User: How does an antibody grip a surface where positively charged arginines and lysines crowd around exposed aromatic rings and prolines? The site spans helices and loops of a winged helix-turn-helix domain-containing protein from Nocardioides.

Target: MALTNGTRKRTPQTEFKPYIVALLQEVGGEQHVDDLFAELEARMEPILLPGDYETMPPQNEVRWRYNARWARKALVDDGLLMPPRRPGFWELTSEGRAIIVD

Starting antibody Fv: VH: DVKLQESGGGLVQPGGSLKLSCAASGFKIGLEPFSWVRQTPEKRLEWVAYIDFDDGSTYYPDTVKGRFTISRDNAKNTLYLQMNSLKEDTAMYYCARFEMGEDNTIYMDVWGAGTTVTVSS VL: DIQMTQSPSSLSASLGGKVTITCKASQDIHGDLAWYQHKPGKGPRLLIHYGSILEPGIPSRFSGSGSGRDYSFSISNLEPEDIATYYCLQIFNSLTFGGGTKLEIK

Predicted complex (target, then binder):
Amino acid sequence: MALTNGTRKRTPQTEFKPYIVALLQEVGGEQHVDDLFAELEARMEPILLPGDYETMPPQNEVRWRYNARWARKALVDDGLLMPPRRPGFWELTSEGRAIIVD
Amino acid sequence: DVKLQESGGGLVQPGGSLKLSCAASGFKIGLEPFSWVRQTPEKRLEWVAYIDFDDGSTYYPDTVKGRFTISRDNAKNTLYLQMNSLKEDTAMYYCARFEMGEDNTIYMDVWGAGTTVTVSS
Amino acid sequence: DIQMTQSPSSLSASLGGKVTITCKASQDIHGDLAWYQHKPGKGPRLLIHYGSILEPGIPSRFSGSGSGRDYSFSISNLEPEDIATYYCLQIFNSLTFGGGTKLEIK
Repeated sequence: MALTNGTRKRTPQTEFKPYIVALLQEVGGEQHVDDLFAELEARMEPILLPGDYETMPPQNEVRWRYNARWARKALVDDGLLMPPRRPGFWELTSEGRAIIVD
Repeated sequence: DVKLQESGGGLVQPGGSLKLSCAASGFKIGLEPFSWVRQTPEKRLEWVAYIDFDDGSTYYPDTVKGRFTISRDNAKNTLYLQMNSLKEDTAMYYCARFEMGEDNTIYMDVWGAGTTVTVSS
Repeated sequence: DIQMTQSPSSLSASLGGKVTITCKASQDIHGDLAWYQHKPGKGPRLLIHYGSILEPGIPSRFSGSGSGRDYSFSISNLEPEDIATYYCLQIFNSLTFGGGTKLEIK
């Protein structure tokens, strides 16, 4: 465990990764972030934790959305999502379209 | 190597304008937020601009709101700070990248070496 | 807004010694505090995030601790390369730096 003796209050970003990939596969491989976030919250609600609903400075964005954006960065590094090329759109790579998500 | 390098500082008269650049190398921008932070002559550090992930929402403290504009050009892998109506803005200006660890903590991990802006009549 | 009070503003210590710098927040910041080293002509360098997590490549003689509103940063076995100004930063709500501590070695 990388944290101190306190309880973990936020869902690890690694938990977001399979949900993001599965959602993008279902909608045809790409989606605008506004629509993606609406669906992602509904799918992840059972595992979101109280800390995920805190705000992030300076923009006051809710933390789970912020963490999802970090999960996207990790997915790009993994070769499953495309680097940014259309404003606001998240896109699967060929590898991301092909993998099996449980 | 992940690096940031600021440029475009200089001497400017009160009421003038400058545009600062922050060139990124070793990674593609657009996947993480960035800030501009300045160090005043009194050695205080102050954030002055923030740009979010891919949607590009921007935020500013009241001291510079309406005068400063952060932007980025992903194709050039460069961030910018447009500074207008300069007044008590003499400082060393840094750009900084946000990062998140596997422990879900957030921090500014990569900073440039800075560029100096001097506002003098 | 959250205010950060960093103490002391300047510090003088002997090589091989130990120094401690503190930051106090105006409200609970839940450990969302980082420590930075800043040397002239260079950008700030991240030493510690989340109050106590040491960055890769930073010597173990640097440490941080604290919770709630009260945070401490220490350097043991001081070396000449430690001459710098040190800042805390809270990132719990907005971004607020402490006023800085200038470290000199005599």

Expert: It has to bury greasy surfaces while leaving the charges paired or in water. All structures and binding outcomes here are computed predictions, with nothing measured experimentally. Numbering runs sequentially along each chain, without an antibody scheme. Each candidate is compared with the parent, the best design so far.

User: Take heavy-chain aspartate 55 to glutamate with isoleucine 106 to tryptophan. Asp55 pairs with target Arg69, and Ile106 rests on target Met56 and Tyr66. Is that a gain, a loss or neutral?

Expert: Neutral, as predicted, so the parent stays. Glu55 also reaches target Arg72 and Trp106 adds target Pro57, but the extra reach brings no evident benefit.

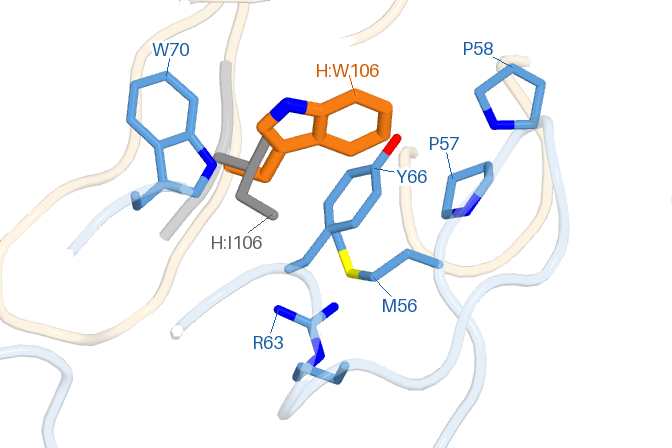
Heavy-chain isoleucine 106 to tryptophan near target Met56, Pro57 and Tyr66, with the old side chain gray, the new orange and the target blue. Dashes in these pictures mark polar contacts in a single prediction; the text follows the consensus of the predictions, so the two can differ.

User: Explain what heavy-chain tyrosine 59 to leucine with light-chain serine 94 to valine does. Tyr59 lies against target Pro58 and Gln59, while Ser94 grazes target Pro57 and Pro58.

Expert: It leaves predicted binding unchanged. Leu59 keeps only Pro58 and Val94 brushes Pro57, suggesting that the ring's contact with Gln59 is dispensable.

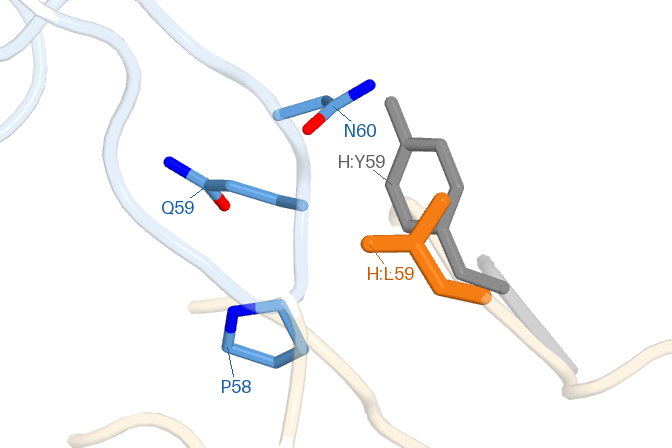
Heavy-chain tyrosine 59 to leucine beside target Pro58 and Gln59.

User: What affinity change is expected from heavy-chain phenylalanine 98 to leucine with light-chain serine 52 to glutamine? Phe98 presses on target Trp70, and Ser52 has no lasting contact.

Expert: None to speak of is expected. Leu98 hardly reaches Trp70, and Gln52 finds no partner. New salt bridges, from heavy-chain Glu32 to target Lys73 and heavy-chain Asp52 to target Arg69, may offset the lost packing.

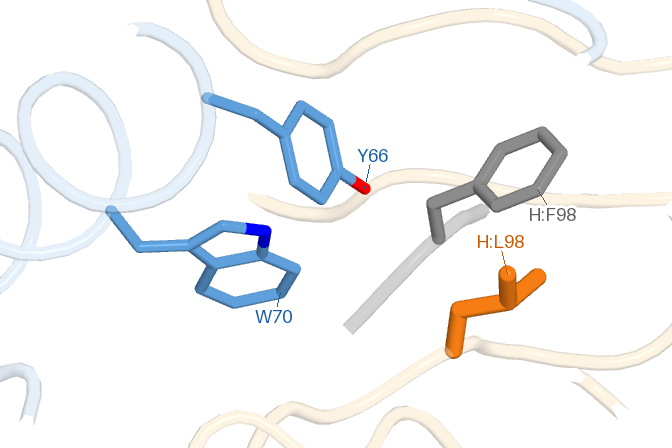
Heavy-chain phenylalanine 98 to leucine near target Tyr66 and Trp70.

User: Report the expected outcome of light-chain serine 94 to threonine alone, where the serine skims target Pro57 and Pro58.

Expert: Likely comparable to the parent. Threonine touches those prolines just as lightly, so its extra methyl probably buries little.

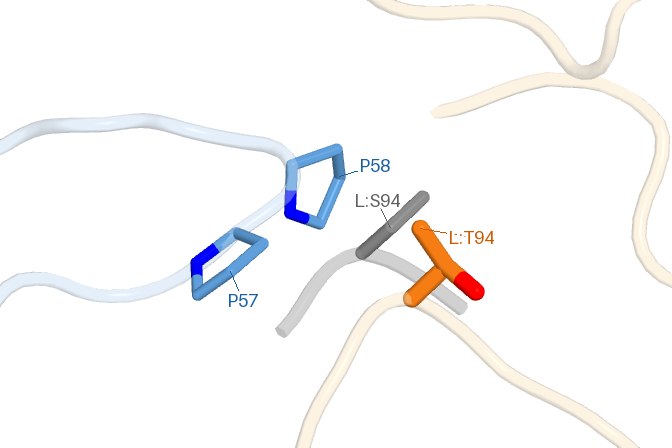
Light-chain serine 94 to threonine beside target Pro57 and Pro58.

User: Does heavy-chain tyrosine 50 to tryptophan with phenylalanine 53 to aspartate improve binding? Tyr50 sits on target Pro58 and Gln59 and hydrogen-bonds to target Gln59 and Tyr66. Phe53 nestles against target Tyr66, Arg69 and Trp70.

Expert: No, predicted binding is worse, and both mutations are dropped. Trp50 retains only Pro58, without the hydrogen bonds, and Asp53 merely grazes Arg69. Losing polar bonds or aromatic packing could each be responsible.

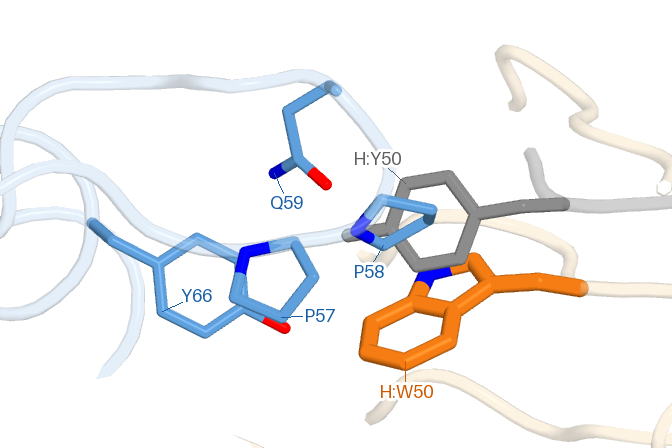
Heavy-chain tyrosine 50 to tryptophan near target Pro58, Gln59 and Tyr66.

User: Light-chain Asp32 forms a salt bridge with target Arg63. Label aspartate 32 to glutamate as gain, loss or neutral.

Expert: The prediction is neutral. The longer acid keeps Arg63 and adds target Arg10, but exposed salt bridges often repay little more than the cost of displacing water.

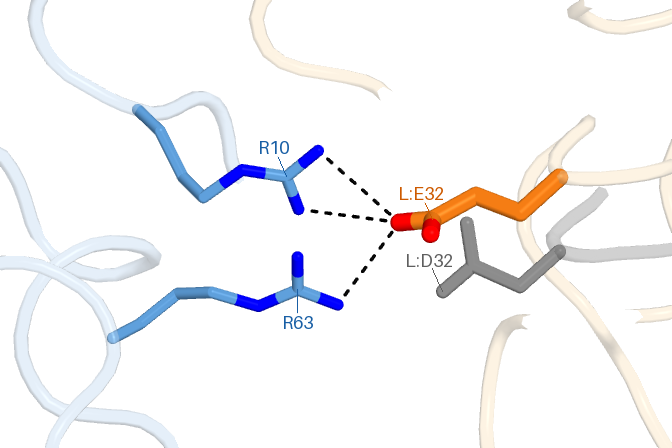
Light-chain aspartate 32 to glutamate with target Arg10 and Arg63.

User: Heavy-chain Glu99 pairs with target Lys73. What does glutamate 99 to methionine do?

Expert: Modelled binding stays about the same. Met99 gives up the salt bridge and leans on target Trp70, plausibly an even trade.

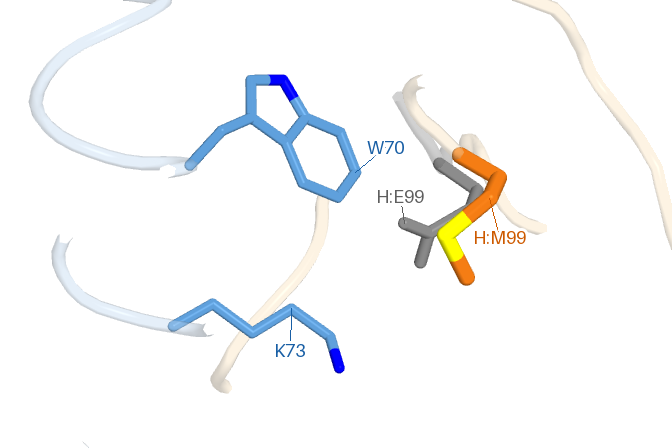
Heavy-chain glutamate 99 to methionine near target Trp70 and Lys73.

User: What change is expected from heavy-chain tyrosine 50 to valine with light-chain asparagine 93 to phenylalanine? Tyr50 engages target Pro58, Gln59 and Tyr66, while Asn93 just reaches target Pro57.

Expert: Essentially none is predicted. Val50 loses steady contact, while Phe93 settles on Pro57. Either the new ring compensates or Tyr50 matters less than its contacts suggest.

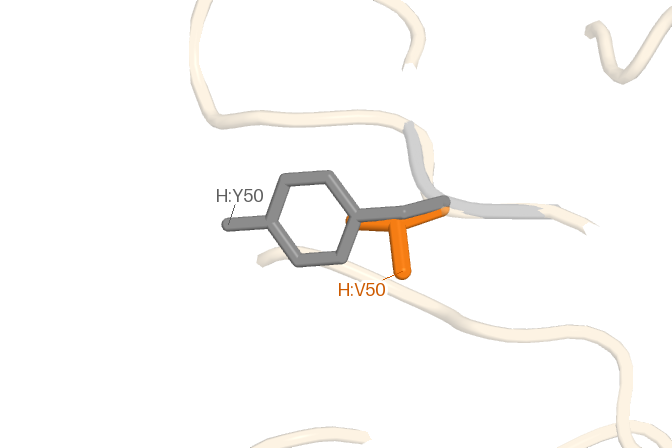
Heavy-chain tyrosine 50 to valine, with the old binder laid onto the new pose and no target residue near enough to draw.

User: Report the outlook for heavy-chain aspartate 54 to serine, where the aspartate pairs with target Arg72.

Expert: Predicted binding is comparable to the parent's. Ser54 only brushes target Arg69 and Arg72, so that salt bridge appears expendable.

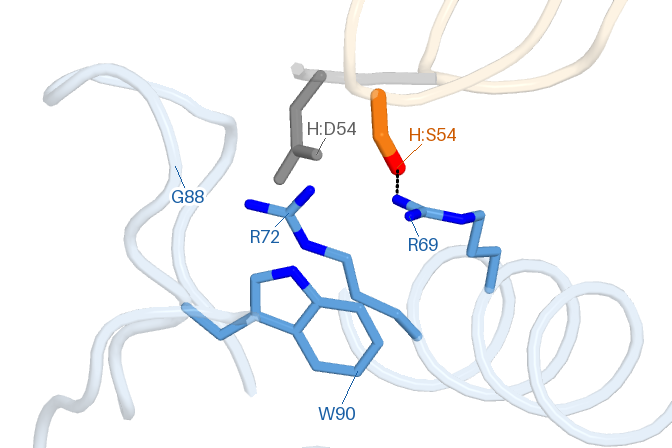
Heavy-chain aspartate 54 to serine near target Arg69 and Arg72.

User: Does heavy-chain phenylalanine 53 to glutamine alone improve binding? The ring lies against target Tyr66, Arg69 and Trp70.

Expert: No, it makes predicted binding worse, and the parent stays. The complex cannot be placed confidently, so there are no new contacts to trust. Both polar replacements here accompany a decline, suggesting that this patch needs a hydrophobic partner.

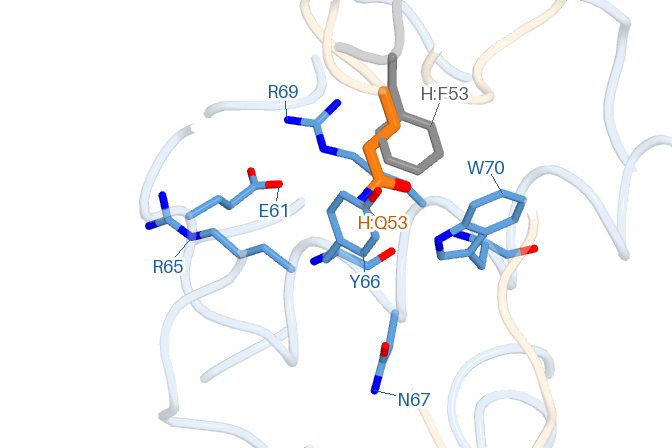
Heavy-chain phenylalanine 53 to glutamine, laid onto the parent's pose near target Tyr66, Arg69 and Trp70.

User: Label heavy-chain glutamate 99 to methionine with light-chain isoleucine 53 to alanine. Glu99 bridges to target Lys73, and Ile53 makes no steady contact.

Expert: Neutral in the prediction. Met99 only skims target Trp70 this time, and Ala53 stays clear. Again, the Glu99 salt bridge looks optional.

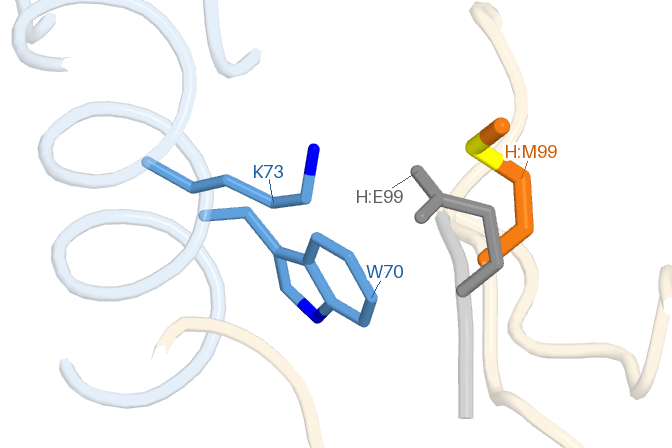
Heavy-chain glutamate 99 to methionine beside target Trp70 and Lys73.

User: Explain the effect of heavy-chain tyrosine 59 to glutamate with isoleucine 106 to proline. Tyr59 covers target Pro58 and Gln59, and Ile106 covers target Met56 and Tyr66.

Expert: Computed binding is about unchanged. Both replacements keep the same partners, so these positions seem to accept quite different shapes.

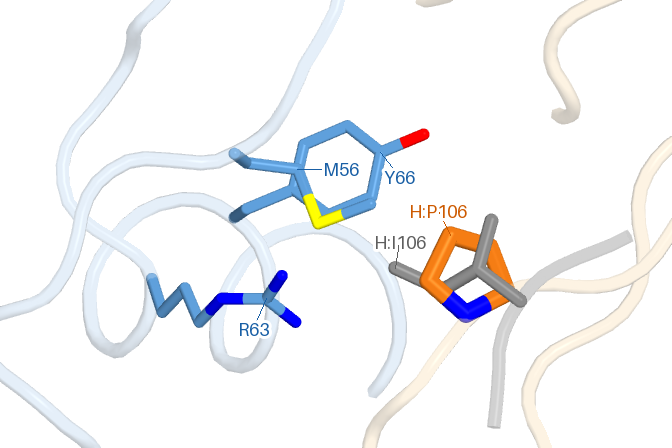
Heavy-chain isoleucine 106 to proline near target Met56 and Tyr66.

User: Heavy-chain Met100 rests against target Tyr66, Asn67 and Trp70. What affinity change is expected from methionine 100 to leucine?

Expert: An increase is predicted, and this candidate becomes the parent. Leu100 lies against target Gln13 and Trp70. Backbone hydrogen bonds appear between heavy-chain Asp103 and target Arg10, and between light-chain His30 and target Lys9, while heavy-chain Phe98 leaves Trp70. The branched, less flexible leucine may seat the third heavy-chain loop more favorably.

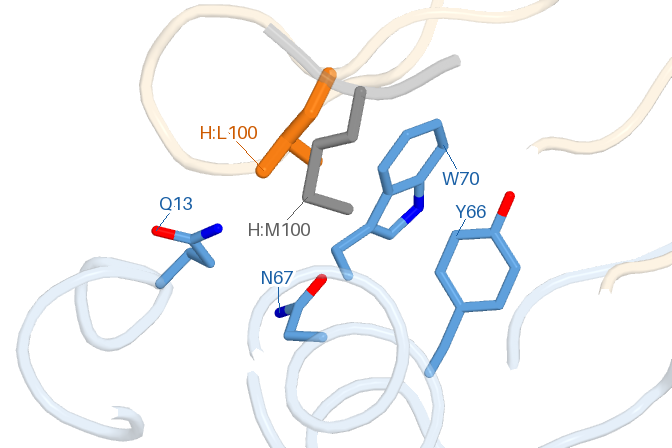
Heavy-chain methionine 100 to leucine among target Gln13, Tyr66, Asn67 and Trp70.

User: Report on heavy-chain aspartate 54 to glutamate with light-chain phenylalanine 92 to tyrosine. Asp54 now pairs with target Arg72 and touches target Pro84. Phe92 grazes target Arg10, Glu54, Thr55, Pro57 and Arg63.

Expert: Likely comparable in predicted binding, so neither is kept. Heavy-chain Glu54 repeats the aspartate's contacts, and Tyr92 remains only lightly engaged.

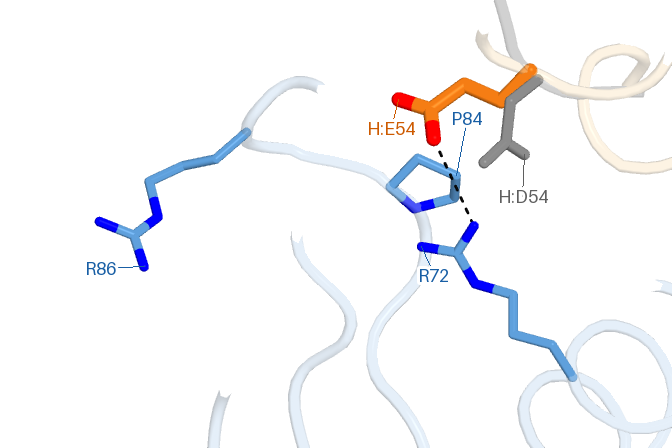
Heavy-chain aspartate 54 to glutamate near target Arg72 and Pro84.

User: Does heavy-chain leucine 31 to tryptophan with light-chain phenylalanine 92 to tyrosine improve binding? Leu31 sits on target Lys73, Val76 and Pro84, and Phe92 has the same glancing contacts.

Expert: Yes, by prediction, and both mutations join the parent. Trp31 keeps the leucine's partners, and Tyr92 brushes target Glu54 and Pro57. Heavy-chain Asp52 and Asp103 gain salt bridges to target Arg69 and Arg10, respectively. The broad indole may cover its hydrophobic patch more fully, though neither mutation is tested alone.

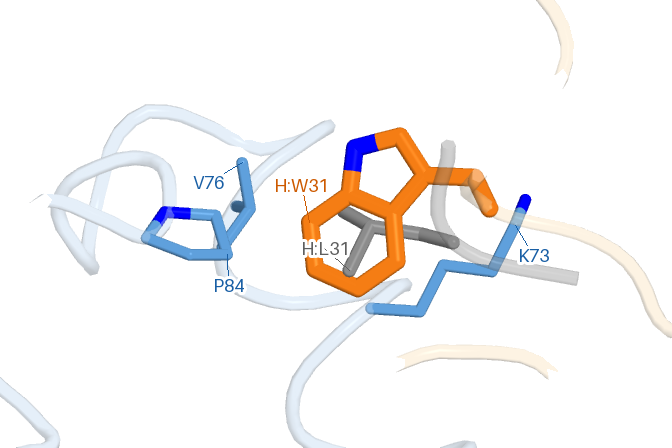
Heavy-chain leucine 31 to tryptophan against target Lys73, Val76 and Pro84.

User: Label heavy-chain aspartate 54 to glutamate with threonine 105 to aspartate. Asp54 pairs with target Arg72, and Thr105 skims target Arg10, Met56 and Arg63.

Expert: A predicted gain, making this the parent. Heavy-chain Glu54 bridges target Arg69 and Arg72, while Asp105 only grazes Arg10. Heavy-chain Asp103 shifts its salt bridge to target Arg8, and Leu100 trades target Gln13 for Tyr66 and Asn67. Added negative charge may suit this basic surface, but the credit cannot be divided, and the same glutamate appears in an earlier neutral pair.

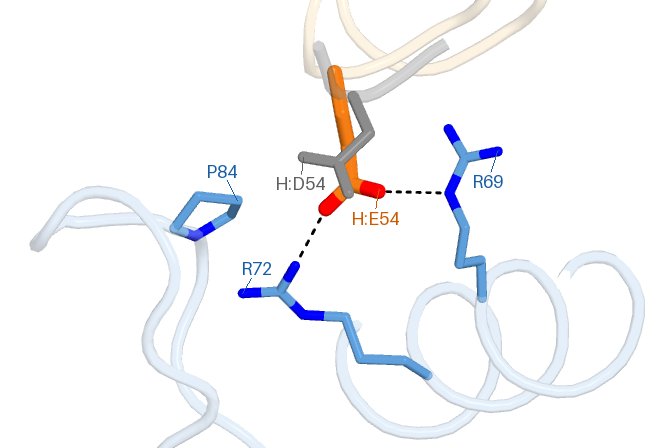
Heavy-chain aspartate 54 to glutamate near target Arg69, Arg72 and Pro84.

User: Explain what heavy-chain proline 33 to aspartate with light-chain histidine 30 to tyrosine does. Pro33 lies on target Trp70, and His30 lightly touches target Lys9.

Expert: It severely impairs predicted binding, and the parent stays. Asp33 still meets Trp70, Tyr30 has no steady contact, and heavy-chain Phe53 loses target Tyr66. Pressing a charge against an indole while removing proline's rigidity is a plausible cause, though the light-chain mutation may contribute.

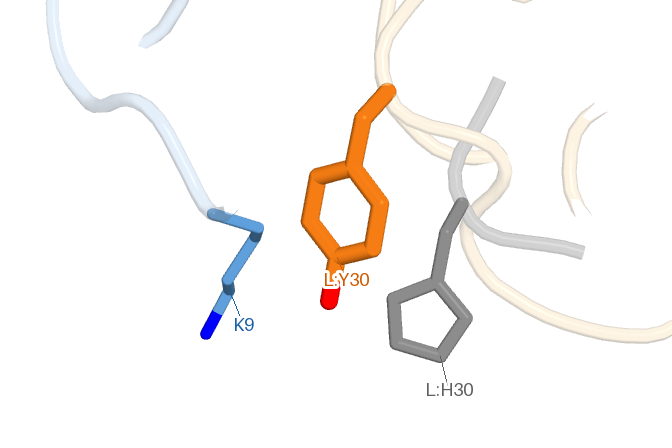
Light-chain histidine 30 to tyrosine near target Lys9.

User: Which design comes out best, and what does this target want?

Expert: The best carries heavy-chain leucine 31 to tryptophan, aspartate 54 to glutamate, methionine 100 to leucine and threonine 105 to aspartate, plus light-chain phenylalanine 92 to tyrosine. Its predicted binding is far better than the start's, with a confidently modelled interface.

Final design: VH: DVKLQESGGGLVQPGGSLKLSCAASGFKIGWEPFSWVRQTPEKRLEWVAYIDFEDGSTYYPDTVKGRFTISRDNAKNTLYLQMNSLKEDTAMYYCARFELGEDNDIYMDVWGAGTTVTVSS VL: DIQMTQSPSSLSASLGGKVTITCKASQDIHGDLAWYQHKPGKGPRLLIHYGSILEPGIPSRFSGSGSGRDYSFSISNLEPEDIATYYCLQIYNSLTFGGGTKLEIK

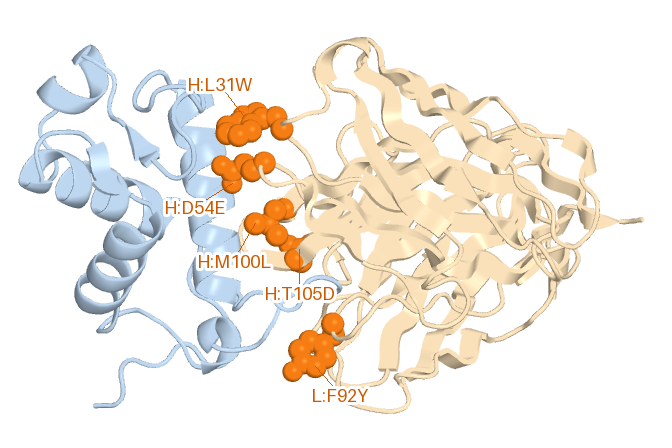
The whole final complex, with the target pale blue, the binder pale orange and side chains that differ from the start as orange spheres.

The predictions favor a hydrophobic center over target Tyr66 and Trp70, formed by heavy-chain Phe53 and Leu100 with Pro33 alongside. Beside it, the favored design lays heavy-chain Trp31 across target Lys73, Val76 and Pro84.

Acids suit the rim: heavy-chain Glu54 meets target Arg69 and Arg72, heavy-chain Asp103 meets target Arg8, and light-chain Asp32 meets target Arg10 and Arg63. Adding or removing a single salt bridge often changes little, and heavy-chain positions 59, 99 and 106 tolerate varied side chains.

The predictions argue against polar replacements for heavy-chain Phe53 and, less certainly, a charge at heavy-chain position 33. They favor keeping negative charge around the edges and nonpolar side chains against the target's aromatic rings.